User: What does a small protein have to solve chemically to hold a surface where greasy rings sit among charged side chains? The target is an Rrf2 family transcriptional regulator from bacteria, and the binder is an 80-residue minibinder.
Target sequence: MAYSTEFSRAITICLLINQKMDEYGFEFVSTNTIAEFLKIPAPTVVRILRSLNAAGLTATKEGAKGGVLLAKPIAEITLLDIFLSVEHGSLFKMDIDFLIEDSRIDNLKSLIAGYMEDAEIAMKESLKKTTLTDIAKSL
Starting binder sequence: MKFSLKEFAERVKSVAPGDPEVARLIEEYAEIIEAGSPGALEKFKEVFESHSKELRKRFMKVAAENDEELYDYLQEILSS

Co-folded model of the target and the binder:
């Protein structure tokens, strides 16, 4: 199971929407255009767009079936914003039950949880540093 | 969806322009499409891309407001 496919696809979808709106003057982009251009199955595009919309990163065009636009400029969208829109819960999960309970086991669980949390924080801080504008400028 | 070149030209000519600059754009685009030669769509895309982003936006806006099917087709050909 990999969260990375949703995340990378969501980044690319947002950049495509921006390109069409900025370069070609599109009022909105159809889901079919997104699916065909990126070679992503249409149901997958719809699911990702629903997640982006719920996070306030995209909006739907009223009266246009499947039409989407960015809800904010790409300078205001970080990779962390996109990550949180499509990935939910913790990156690492502590899901271990022991047959016995004692203070050494509790300490072990706390240490493991702490190191996992530290790694997750570092990843999120890294994603927060990059806007979609940073990516668009490097193209 | 796909229009013939004849259908595409007719739909473009029927768009109600919002201003004289867009009216000239409509005439220019319709003329190119009506020429009907091999590569008419590619020539249309080249001429579209030769205009400022501001003019592209104004044309796309009136197309979207006047003819949803034309707008969908424009998205398809300008995204290929």
């Amino acid at each position: 199971m990999a969260y990375s496919t949703e995340f990378s696809r969501a980044i690319t979808i947002c950049l495509l929407i921006n390109q069409k709106m900025d370069e070609y003057g599109f009022e909105f982009v159809s889901t079919n255009t997104i699916a065909e251009f990126l070679k992503i199955p249409a149901p997958t595009v719809v699911r990702i767009l629903r997640s982006l919309n719920a996070a306030g990163l995209t909006a739907t065009k009223e009266g246009a079936k499947g039409g989407v636009l960015l809800a904010k400029p790409i300078a205001e969208i970080t990779l962390l914003d996109i990550f949180l829109s499509v990935e939910h819960g913790s990156l690492f999960k502590m899901d271990i039950d022991f047959l016995i309970e004692d203070s050494r086991i509790d300490n072990l669980k706390s240490l493991i949880a702490g190191y996992m949390e530290d790694a997750e924080i570092a990843m999120k801080e890294s994603l927060k540093k990059t806007t979609l504008t940073d990516i668009a400028k490097s193209l | 969806m796909k229009f013939s070149l004849k259908e595409f030209a007719e739909r473009v000519k029927s768009v109600a322009p919002g201003d004289p600059e867009v009216a000239r754009l409509i005439e220019e685009y319709a003329e190119i499409i009506e020429a009907g030669s091999p590569g008419a769509l590619e020539k249309f895309k080249e001429v579209f891309e030769s205009h400022s982003k501001e003019l592209r936006k104004r044309f796309m806006k009136v197309a979207a407001e006047n003819d949803e099917e034309l707008y969908d087709y424009l998205q398809e050909i300008l995204s290929s």

Model: It has to cover the rings without burying charges that lack partners. The target site is a helix ending near Tyr24, a loop from Gly25 to Ser30, and a second helix carrying Thr33 and Phe37. Phe26 and Phe28 offer greasy surface, while Asp22, Glu23 and Glu27 add negative charge and Lys20 positive charge. In the starting model, binder helices 3, 4 and 5 and the C-terminal loop cover this site. Every structure and every binding effect discussed here is computed by a prediction model; none has been measured in a laboratory.

User: Start with helix 5 of the binder. If I introduce Tyr71Glu, does predicted binding go down?

Model: Yes, it is predicted to drop sharply, so the starting design remains the best design so far. Tyr71 lies against target Phe28, and its side chain hydrogen-bonds to the backbone of Glu27 and Phe28. With Glu71 the model finds no reliable placement, so there are no new contacts to read. A likely reason is that glutamate loses the aromatic ring and brings negative charge close to Glu27.

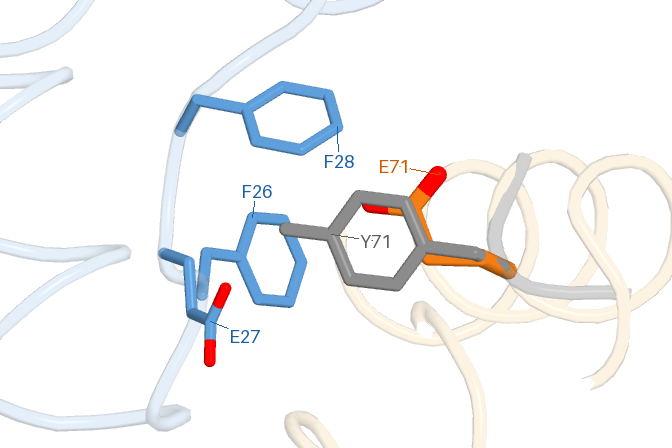
Binder edit Tyr71Glu, with the old side chain in gray, the new one in orange and target residues Phe26, Glu27 and Phe28 in blue. These views use one predicted model apiece and draw its polar contacts as dashes; the text counts only contacts that most of the models share.

User: Now helix 4. Does Met60Arg make the binder–target association less stable?

Model: Yes, the association is predicted to become far less stable, and the starting design stays in place. Met60 rests on target Gly25 and Phe26. The Arg60 mutant has no dependable modelled pose. Probably a charged side chain suits this spot beside Phe26 less well than an uncharged, greasy one.

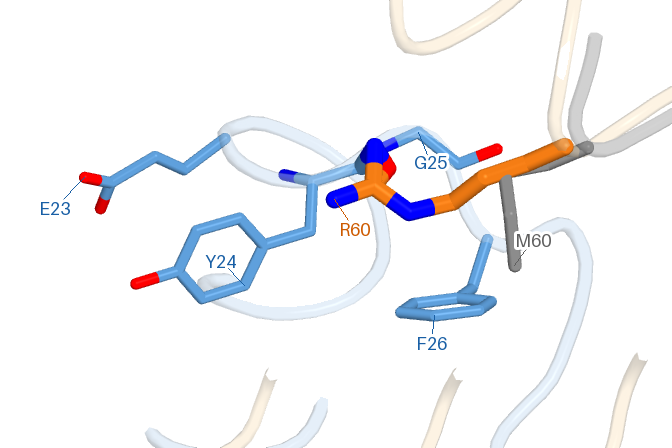
Binder edit Met60Arg near target residues Glu23, Tyr24, Gly25 and Phe26.

User: Is it true that Glu49Trp, Met60Val and Leu78Tyr together would leave binding to the target unaffected?

Model: No, binding is predicted to fall a long way, and the best design so far is unchanged. Glu49 hydrogen-bonds to target Tyr24 and touches its ring. Met60 covers Gly25 and Phe26, while Leu78 lies against Tyr24 and Phe26 and gives a backbone hydrogen bond to Lys20. The mutant's interface cannot be placed with confidence. Changing side-chain size at three contact points may be too much at once, but the blame can't be divided.

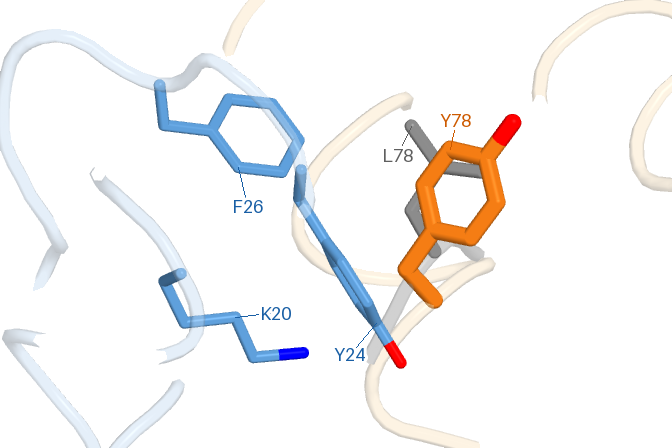
Binder edit Leu78Tyr, from the mutant with Glu49Trp and Met60Val, near target residues Lys20, Tyr24 and Phe26.

User: Does the binder bind the target better with Arg56Leu, Lys57Trp and Gln75Ala?

Model: No, far worse by prediction, so the starting design is kept. Arg56 touches Tyr24, and its side chain hydrogen-bonds to the backbone of Glu23. Lys57 sits over Gly25. Gln75 meets Phe26 and hydrogen-bonds through its side chain to the backbone of Ser30. No trustworthy pose replaces these. Leucine and alanine cannot make those side-chain hydrogen bonds, which may contribute, though the three edits are not separated.

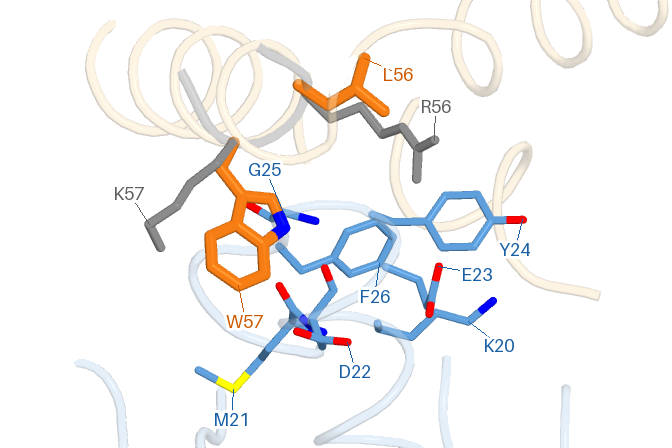
Binder edits Arg56Leu and Lys57Trp, laid onto the earlier pose, near target residues Lys20 to Phe26.

User: If I introduce Lys57Arg, Lys61Tyr and Tyr71Met, does predicted binding go down?

Model: Yes, it is predicted to drop steeply, and nothing is carried forward. Lys57 lies on Gly25, Lys61 on Glu27, and Tyr71 on Phe28 with its side-chain hydrogen bonds to the loop backbone. The model offers no firm arrangement for the mutant. Lys57Arg keeps the positive charge, whereas the other two edits remove a charge near Glu27 and an aromatic hydroxyl. Those losses are plausible causes, not proven ones.

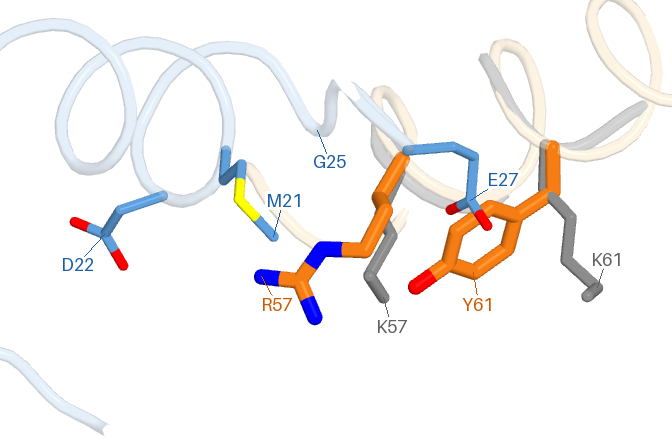
Binder edits Lys57Arg and Lys61Tyr, laid onto the earlier pose, near target residues Met21, Asp22, Gly25 and Glu27.

User: Does the combination Glu49Met, Lys53His and Ser79Gln make the association less stable?

Model: Yes, much less stable by prediction; the starting design is still the best design so far. Glu49 hydrogen-bonds to Tyr24, Lys53 forms salt bridges with Asp22 and Glu23, and Ser79 has only slight contact with the target. The mutant's pose is too uncertain to interpret. Histidine is usually less positively charged than lysine, so weaker pairing with the acidic residues is one possible reason. The contributions of the other edits remain open.

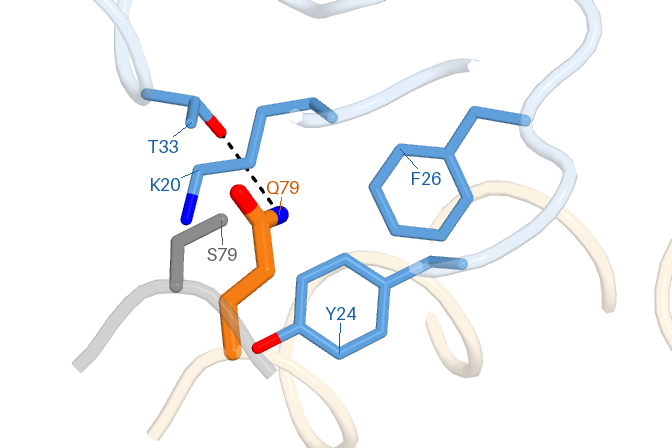
Binder edit Ser79Gln, from the mutant with Glu49Met and Lys53His, near target residues Lys20, Tyr24, Phe26 and Thr33.

User: Is it true that Lys57His, Glu68Asn and Ser79Asp would leave binding unaffected?

Model: No, binding is predicted to drop greatly, so the starting design stands. That is hard to explain from the contacts: Lys57 touches only Gly25, Glu68 has no lasting contact with the target, and Ser79 grazes Lys20, Phe26, Thr33 and Phe37. The mutant yields no reliable pose to compare, and no single edit can be blamed.

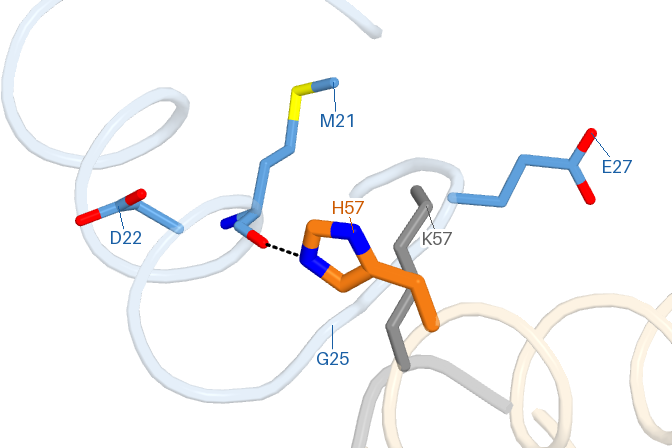
Binder edit Lys57His, from the mutant with Glu68Asn and Ser79Asp, near target residues Met21, Asp22, Gly25 and Glu27.

User: Does the binder bind the target better with Phe48Tyr, Gln75Phe and Ser79Arg?

Model: Yes, better by prediction, and this mutant becomes the best design so far. Phe48 already lay against Tyr24; Tyr48 keeps that contact and adds a side-chain hydrogen bond to Tyr24's backbone. Gln75 touched Phe26 and bonded to Ser30's backbone. Phe75 gives up that bond but reaches Leu16, Lys20, Phe26, Val29, Thr33 and Phe37, with a backbone hydrogen bond to Lys20. Arg79 now rests on Phe37. Nearby, Ala64 meets Phe28, Tyr71 meets Phe26 and Asp72 meets Thr33. The greasy contact around Phe75 is the most visible change, but the edits arrive together and share the credit.

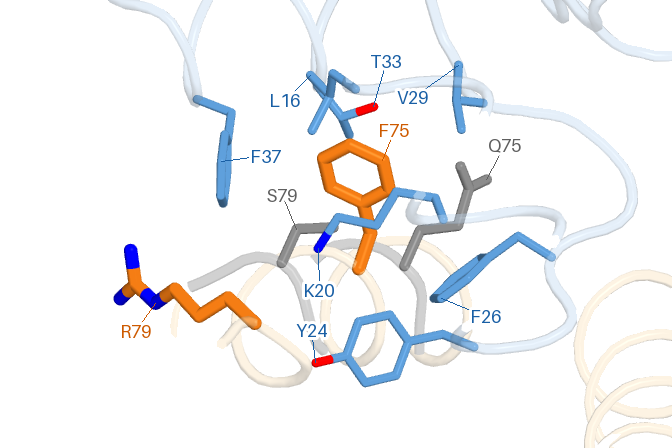
Binder edits Gln75Phe and Ser79Arg near target residues Leu16, Lys20, Tyr24, Phe26, Val29, Thr33 and Phe37.

User: On that new best design, if I introduce Phe75Ala, Leu78Val and Arg79Lys, does predicted binding go down?

Model: Yes, it is predicted to plunge, and the mutant is dropped. Phe75 fills the space between Leu16 and Phe37, Leu78 covers Tyr24 and Phe26, and Arg79 lies on Phe37. With the edits, no interface is modelled confidently. Alanine is far smaller than phenylalanine, so lost greasy contact is a reasonable suspect, although the other two edits may matter too.

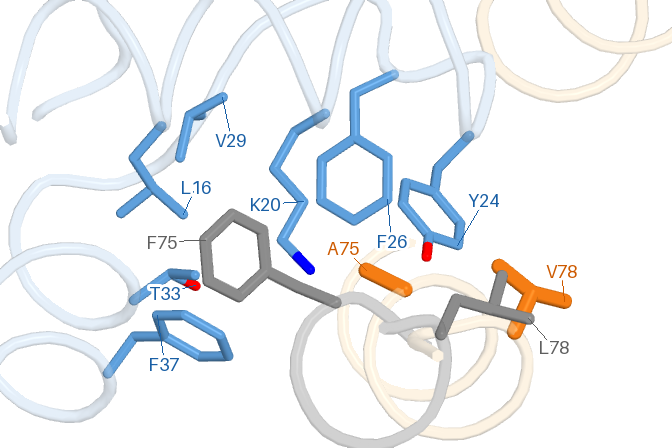
Binder edits Phe75Ala and Leu78Val near target residues Leu16, Lys20, Tyr24, Phe26, Val29, Thr33 and Phe37.

User: Does introducing Lys57Arg, Tyr71Leu and Leu74Phe make the association less stable?

Model: Yes, far less stable by prediction, so the best design so far keeps its place. Lys57 sits on Gly25 and Leu74 on Phe26. Tyr71 now spans Phe26 and Phe28 while its side chain bonds to the backbone of Glu27 and Phe28. The mutant gives no usable pose. Leucine cannot form Tyr71's hydrogen bonds, which may be part of the loss; the edits are not tested apart.

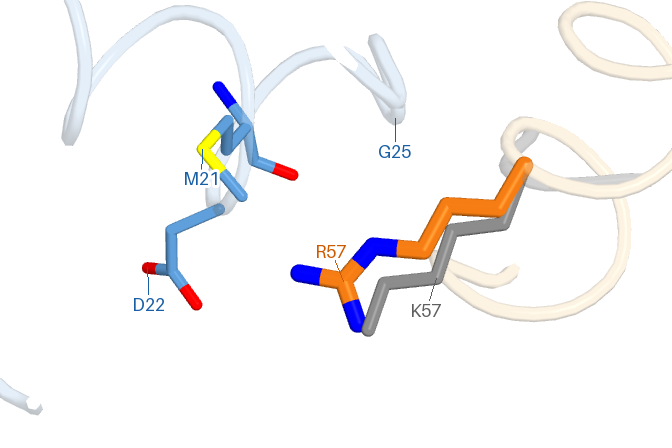
Binder edit Lys57Arg, from the mutant with Tyr71Leu and Leu74Phe, laid onto the earlier pose near target residues Met21, Asp22 and Gly25.

User: Would Arg56Gln, Lys57Arg and Tyr71Trp leave binding unaffected?

Model: No, binding is predicted to drop heavily, and the best design so far does not change. Arg56 holds the backbone of Glu23 through its side chain and touches Tyr24, Lys57 covers Gly25, and Tyr71 grips the Phe26–Phe28 stretch. None of this can be traced in the mutant, whose placement is unresolved. Tryptophan keeps an aromatic side chain but is larger and lacks tyrosine's hydroxyl, a possible factor alongside the lost charge at position 56.

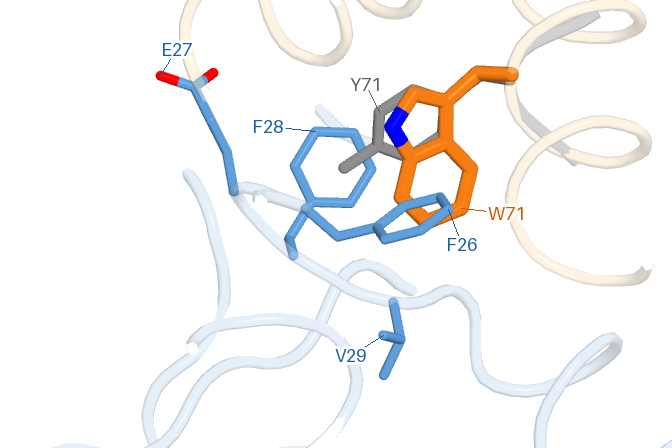
Binder edit Tyr71Trp, from the mutant with Arg56Gln and Lys57Arg, laid onto the earlier pose near target residues Phe26, Glu27, Phe28 and Val29.

User: Glu49Met appeared earlier in a group. Does the binder bind the target better with Glu49Met alone?

Model: Yes, better by prediction, and it is carried forward as the best design so far. Glu49 both touched Tyr24 and hydrogen-bonded to it; Met49 keeps only the touch. Elsewhere Lys61 gains a salt bridge with Glu27, while Arg56 loses its contact with Tyr24's side and Ser80 its hydrogen bond to Gln19. Perhaps an uncharged, flexible side chain suits the aromatic Tyr24 better than a charged one. Because this edit stands alone, the predicted gain belongs to it.

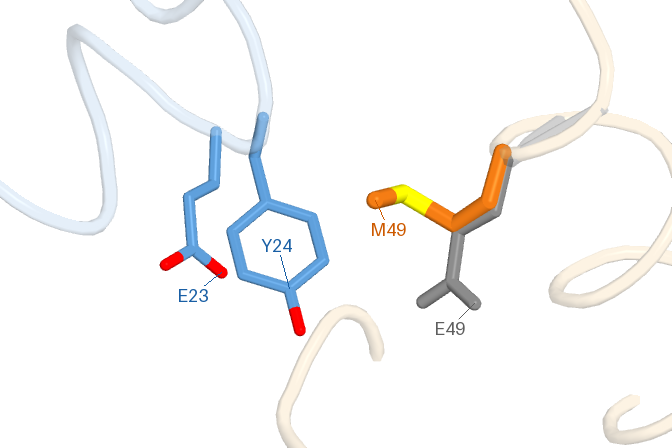
Binder edit Glu49Met near target residues Glu23 and Tyr24.

User: With Met49 in place, if I introduce Phe75His, does predicted binding go down?

Model: Yes, it is predicted to fall sharply, so Phe75 stays. This time the pose is readable. His75 keeps the backbone bond to Lys20 and contacts with Phe26 and Val29, and its side chain gains a hydrogen bond to Phe28's backbone. It loses contact with Leu16, Lys20's side chain, Thr33 and Phe37, while Ala64 leaves Phe28 and Asp72 leaves Thr33. The smaller, more polar ring probably fills this greasy site less well; the new hydrogen bond does not make up for it.

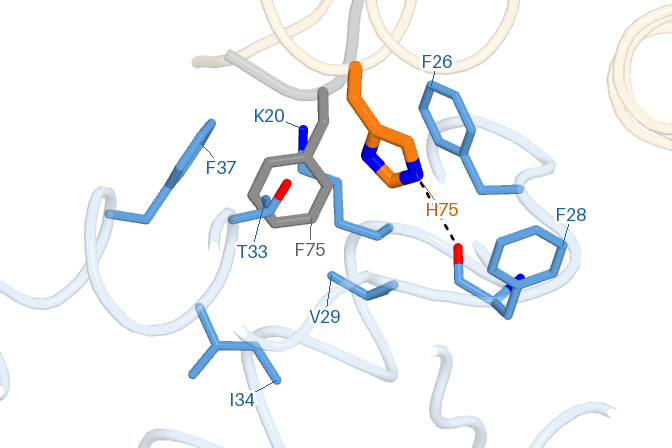
Binder edit Phe75His near target residues Lys20, Phe26, Phe28, Val29, Thr33, Ile34 and Phe37.

User: Does the trio Met49Asp, Met60Tyr and Phe75Trp make the association less stable?

Model: Yes, far less stable by prediction, and the Met49 design remains the best design so far. Met49 touches Tyr24, Met60 covers Gly25 and Phe26, and Phe75 reaches from Leu16 to Phe37. The model gives no clear pose for the mutant. Aspartate restores a negative charge beside Tyr24, and tyrosine and tryptophan add bulk; either could hurt, but they are not separated.

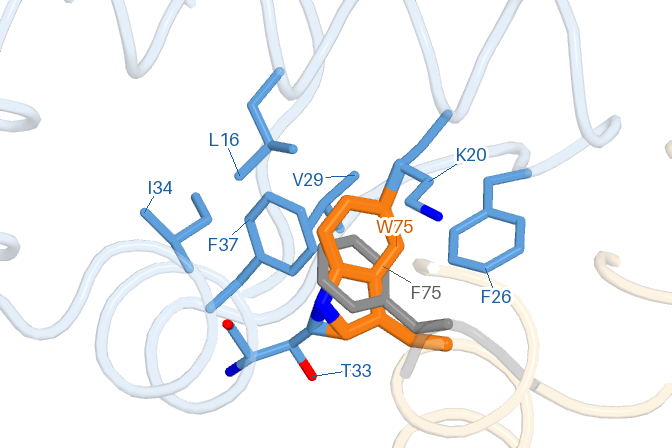
Binder edit Phe75Trp, from the mutant with Met49Asp and Met60Tyr, near target residues Leu16, Lys20, Phe26, Val29, Thr33, Ile34 and Phe37.

User: Would Lys57Asp, Met60Ser and Tyr71Gln leave binding unaffected?

Model: No, binding is predicted to drop severely, and none of the three edits is kept. Lys57 lies on Gly25, Met60 on Gly25 and Phe26, and Tyr71 on Phe26 and Phe28 with its bonds to the loop backbone. The mutant's contacts cannot be assigned. Serine and glutamine offer less greasy surface than methionine and tyrosine, and aspartate adds negative charge near an acidic stretch, so several causes are possible.

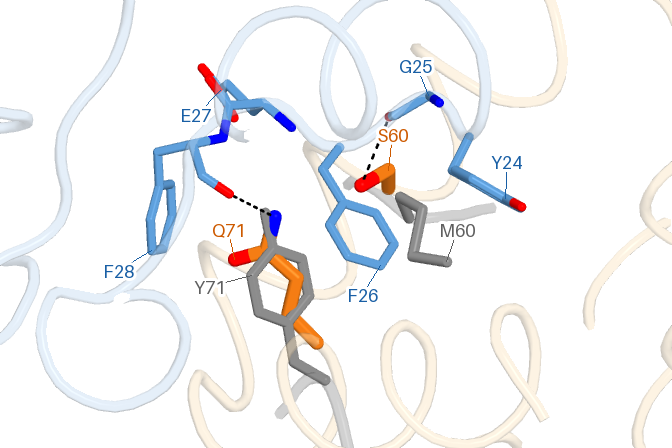
Binder edits Tyr71Gln and Met60Ser, from the mutant with Lys57Asp, near target residues Tyr24, Gly25, Phe26, Glu27 and Phe28.

User: Does the binder bind the target better with Phe75Tyr, which keeps a six-membered ring?

Model: No, far worse by prediction, so Phe75 is retained. The binder shifts on the target. Tyr75 touches Phe26, Val29 and Ser30 and hydrogen-bonds to Ser30 and Thr33, but no longer lies against Leu16, Lys20, Thr33 or Phe37, and its backbone bond to Lys20 goes. Lys53 gains a salt bridge with Glu23, while Lys61 loses the one with Glu27. The added hydroxyl probably suits the greasy surroundings poorly, despite its new hydrogen bonds.

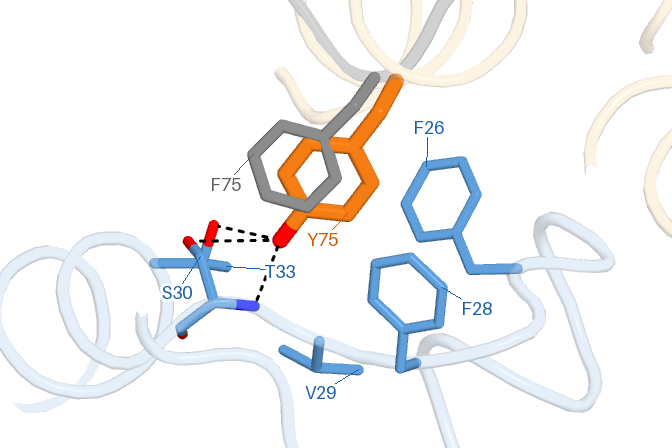
Binder edit Phe75Tyr, with the old binder laid onto the new pose, near target residues Phe26, Phe28, Val29, Ser30 and Thr33.

User: If I introduce Tyr48Phe, Phe75Gln and Arg79Ser, does predicted binding go down?

Model: Yes, it is predicted to drop, plainly but less drastically than in most of the failures above, and the Met49 design is kept. Phe48 still touches Tyr24 but lacks the hydrogen bond to its backbone. Gln75 retains Phe26 and regains the bond to Ser30's backbone, yet loses the wider greasy contact. Ser79 barely reaches the target. Lys53 gains a salt bridge with Glu23, but Lys61 loses its own with Glu27. Lost greasy contact probably contributes; as a group, Tyr48, Phe75 and Arg79 still look favorable with Met49 present.

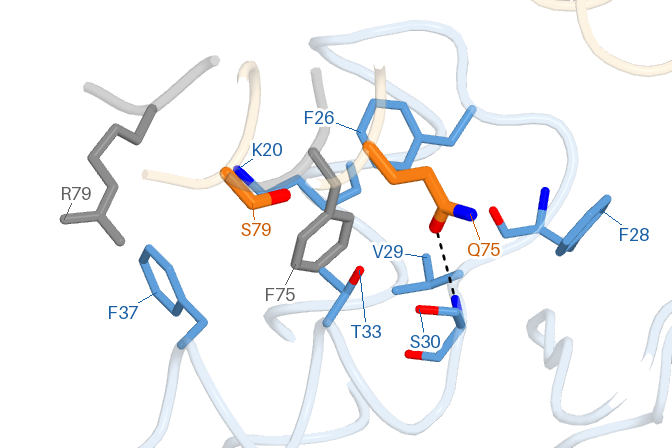
Binder edits Phe75Gln and Arg79Ser near target residues Lys20, Phe26, Phe28, Val29, Ser30, Thr33 and Phe37.

User: Which design is the overall best?

Model: The one with Phe48Tyr, Glu49Met, Gln75Phe and Ser79Arg, predicted to bind far better than the start.
Final binder sequence: MKFSLKEFAERVKSVAPGDPEVARLIEEYAEIIEAGSPGALEKFKEVYMSHSKELRKRFMKVAAENDEELYDYLFEILRS

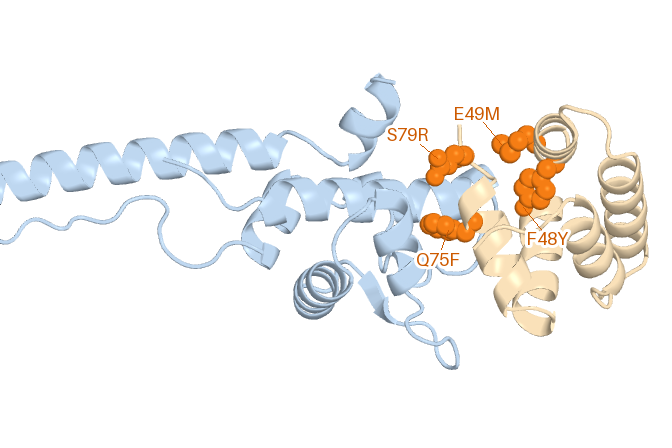
The whole final complex, with the target in pale blue, the binder in pale orange and the side chains that differ from the start as orange spheres.

User: So what does this target want from a binder?

Model: The predictions favor phenylalanine at position 75, set among Leu16, Phe26, Val29 and Phe37. Histidine and tyrosine each fail there alone, so a ring by itself is not enough; alanine and tryptophan fail only in groups. At position 71 they favor tyrosine, which combines a ring with hydrogen bonds to the loop backbone. Glutamate fails there alone, and methionine, leucine, tryptophan and glutamine fail in company.

Position 60 favors methionine against Gly25 and Phe26. Arginine is the clear thing to avoid; valine, tyrosine and serine are less certain, having been tried only with other edits. Position 49 favors uncharged methionine over glutamate beside Tyr24.

Around this core, Lys53 and Lys61 suit the acidic Asp22 and Glu27, and Arg56 holds Glu23's backbone, though no edit tests these three alone. Tyr48 and Arg79 come with Phe75, so their separate worth is unknown. Leu78 covers Tyr24 and Phe26, and position 57 remains unresolved. Overall, the predictions favor keeping greasy contact around Phe26 and Phe37, placing positive charge by the acidic residues, and not trading a well-filled greasy contact for an extra hydrogen bond.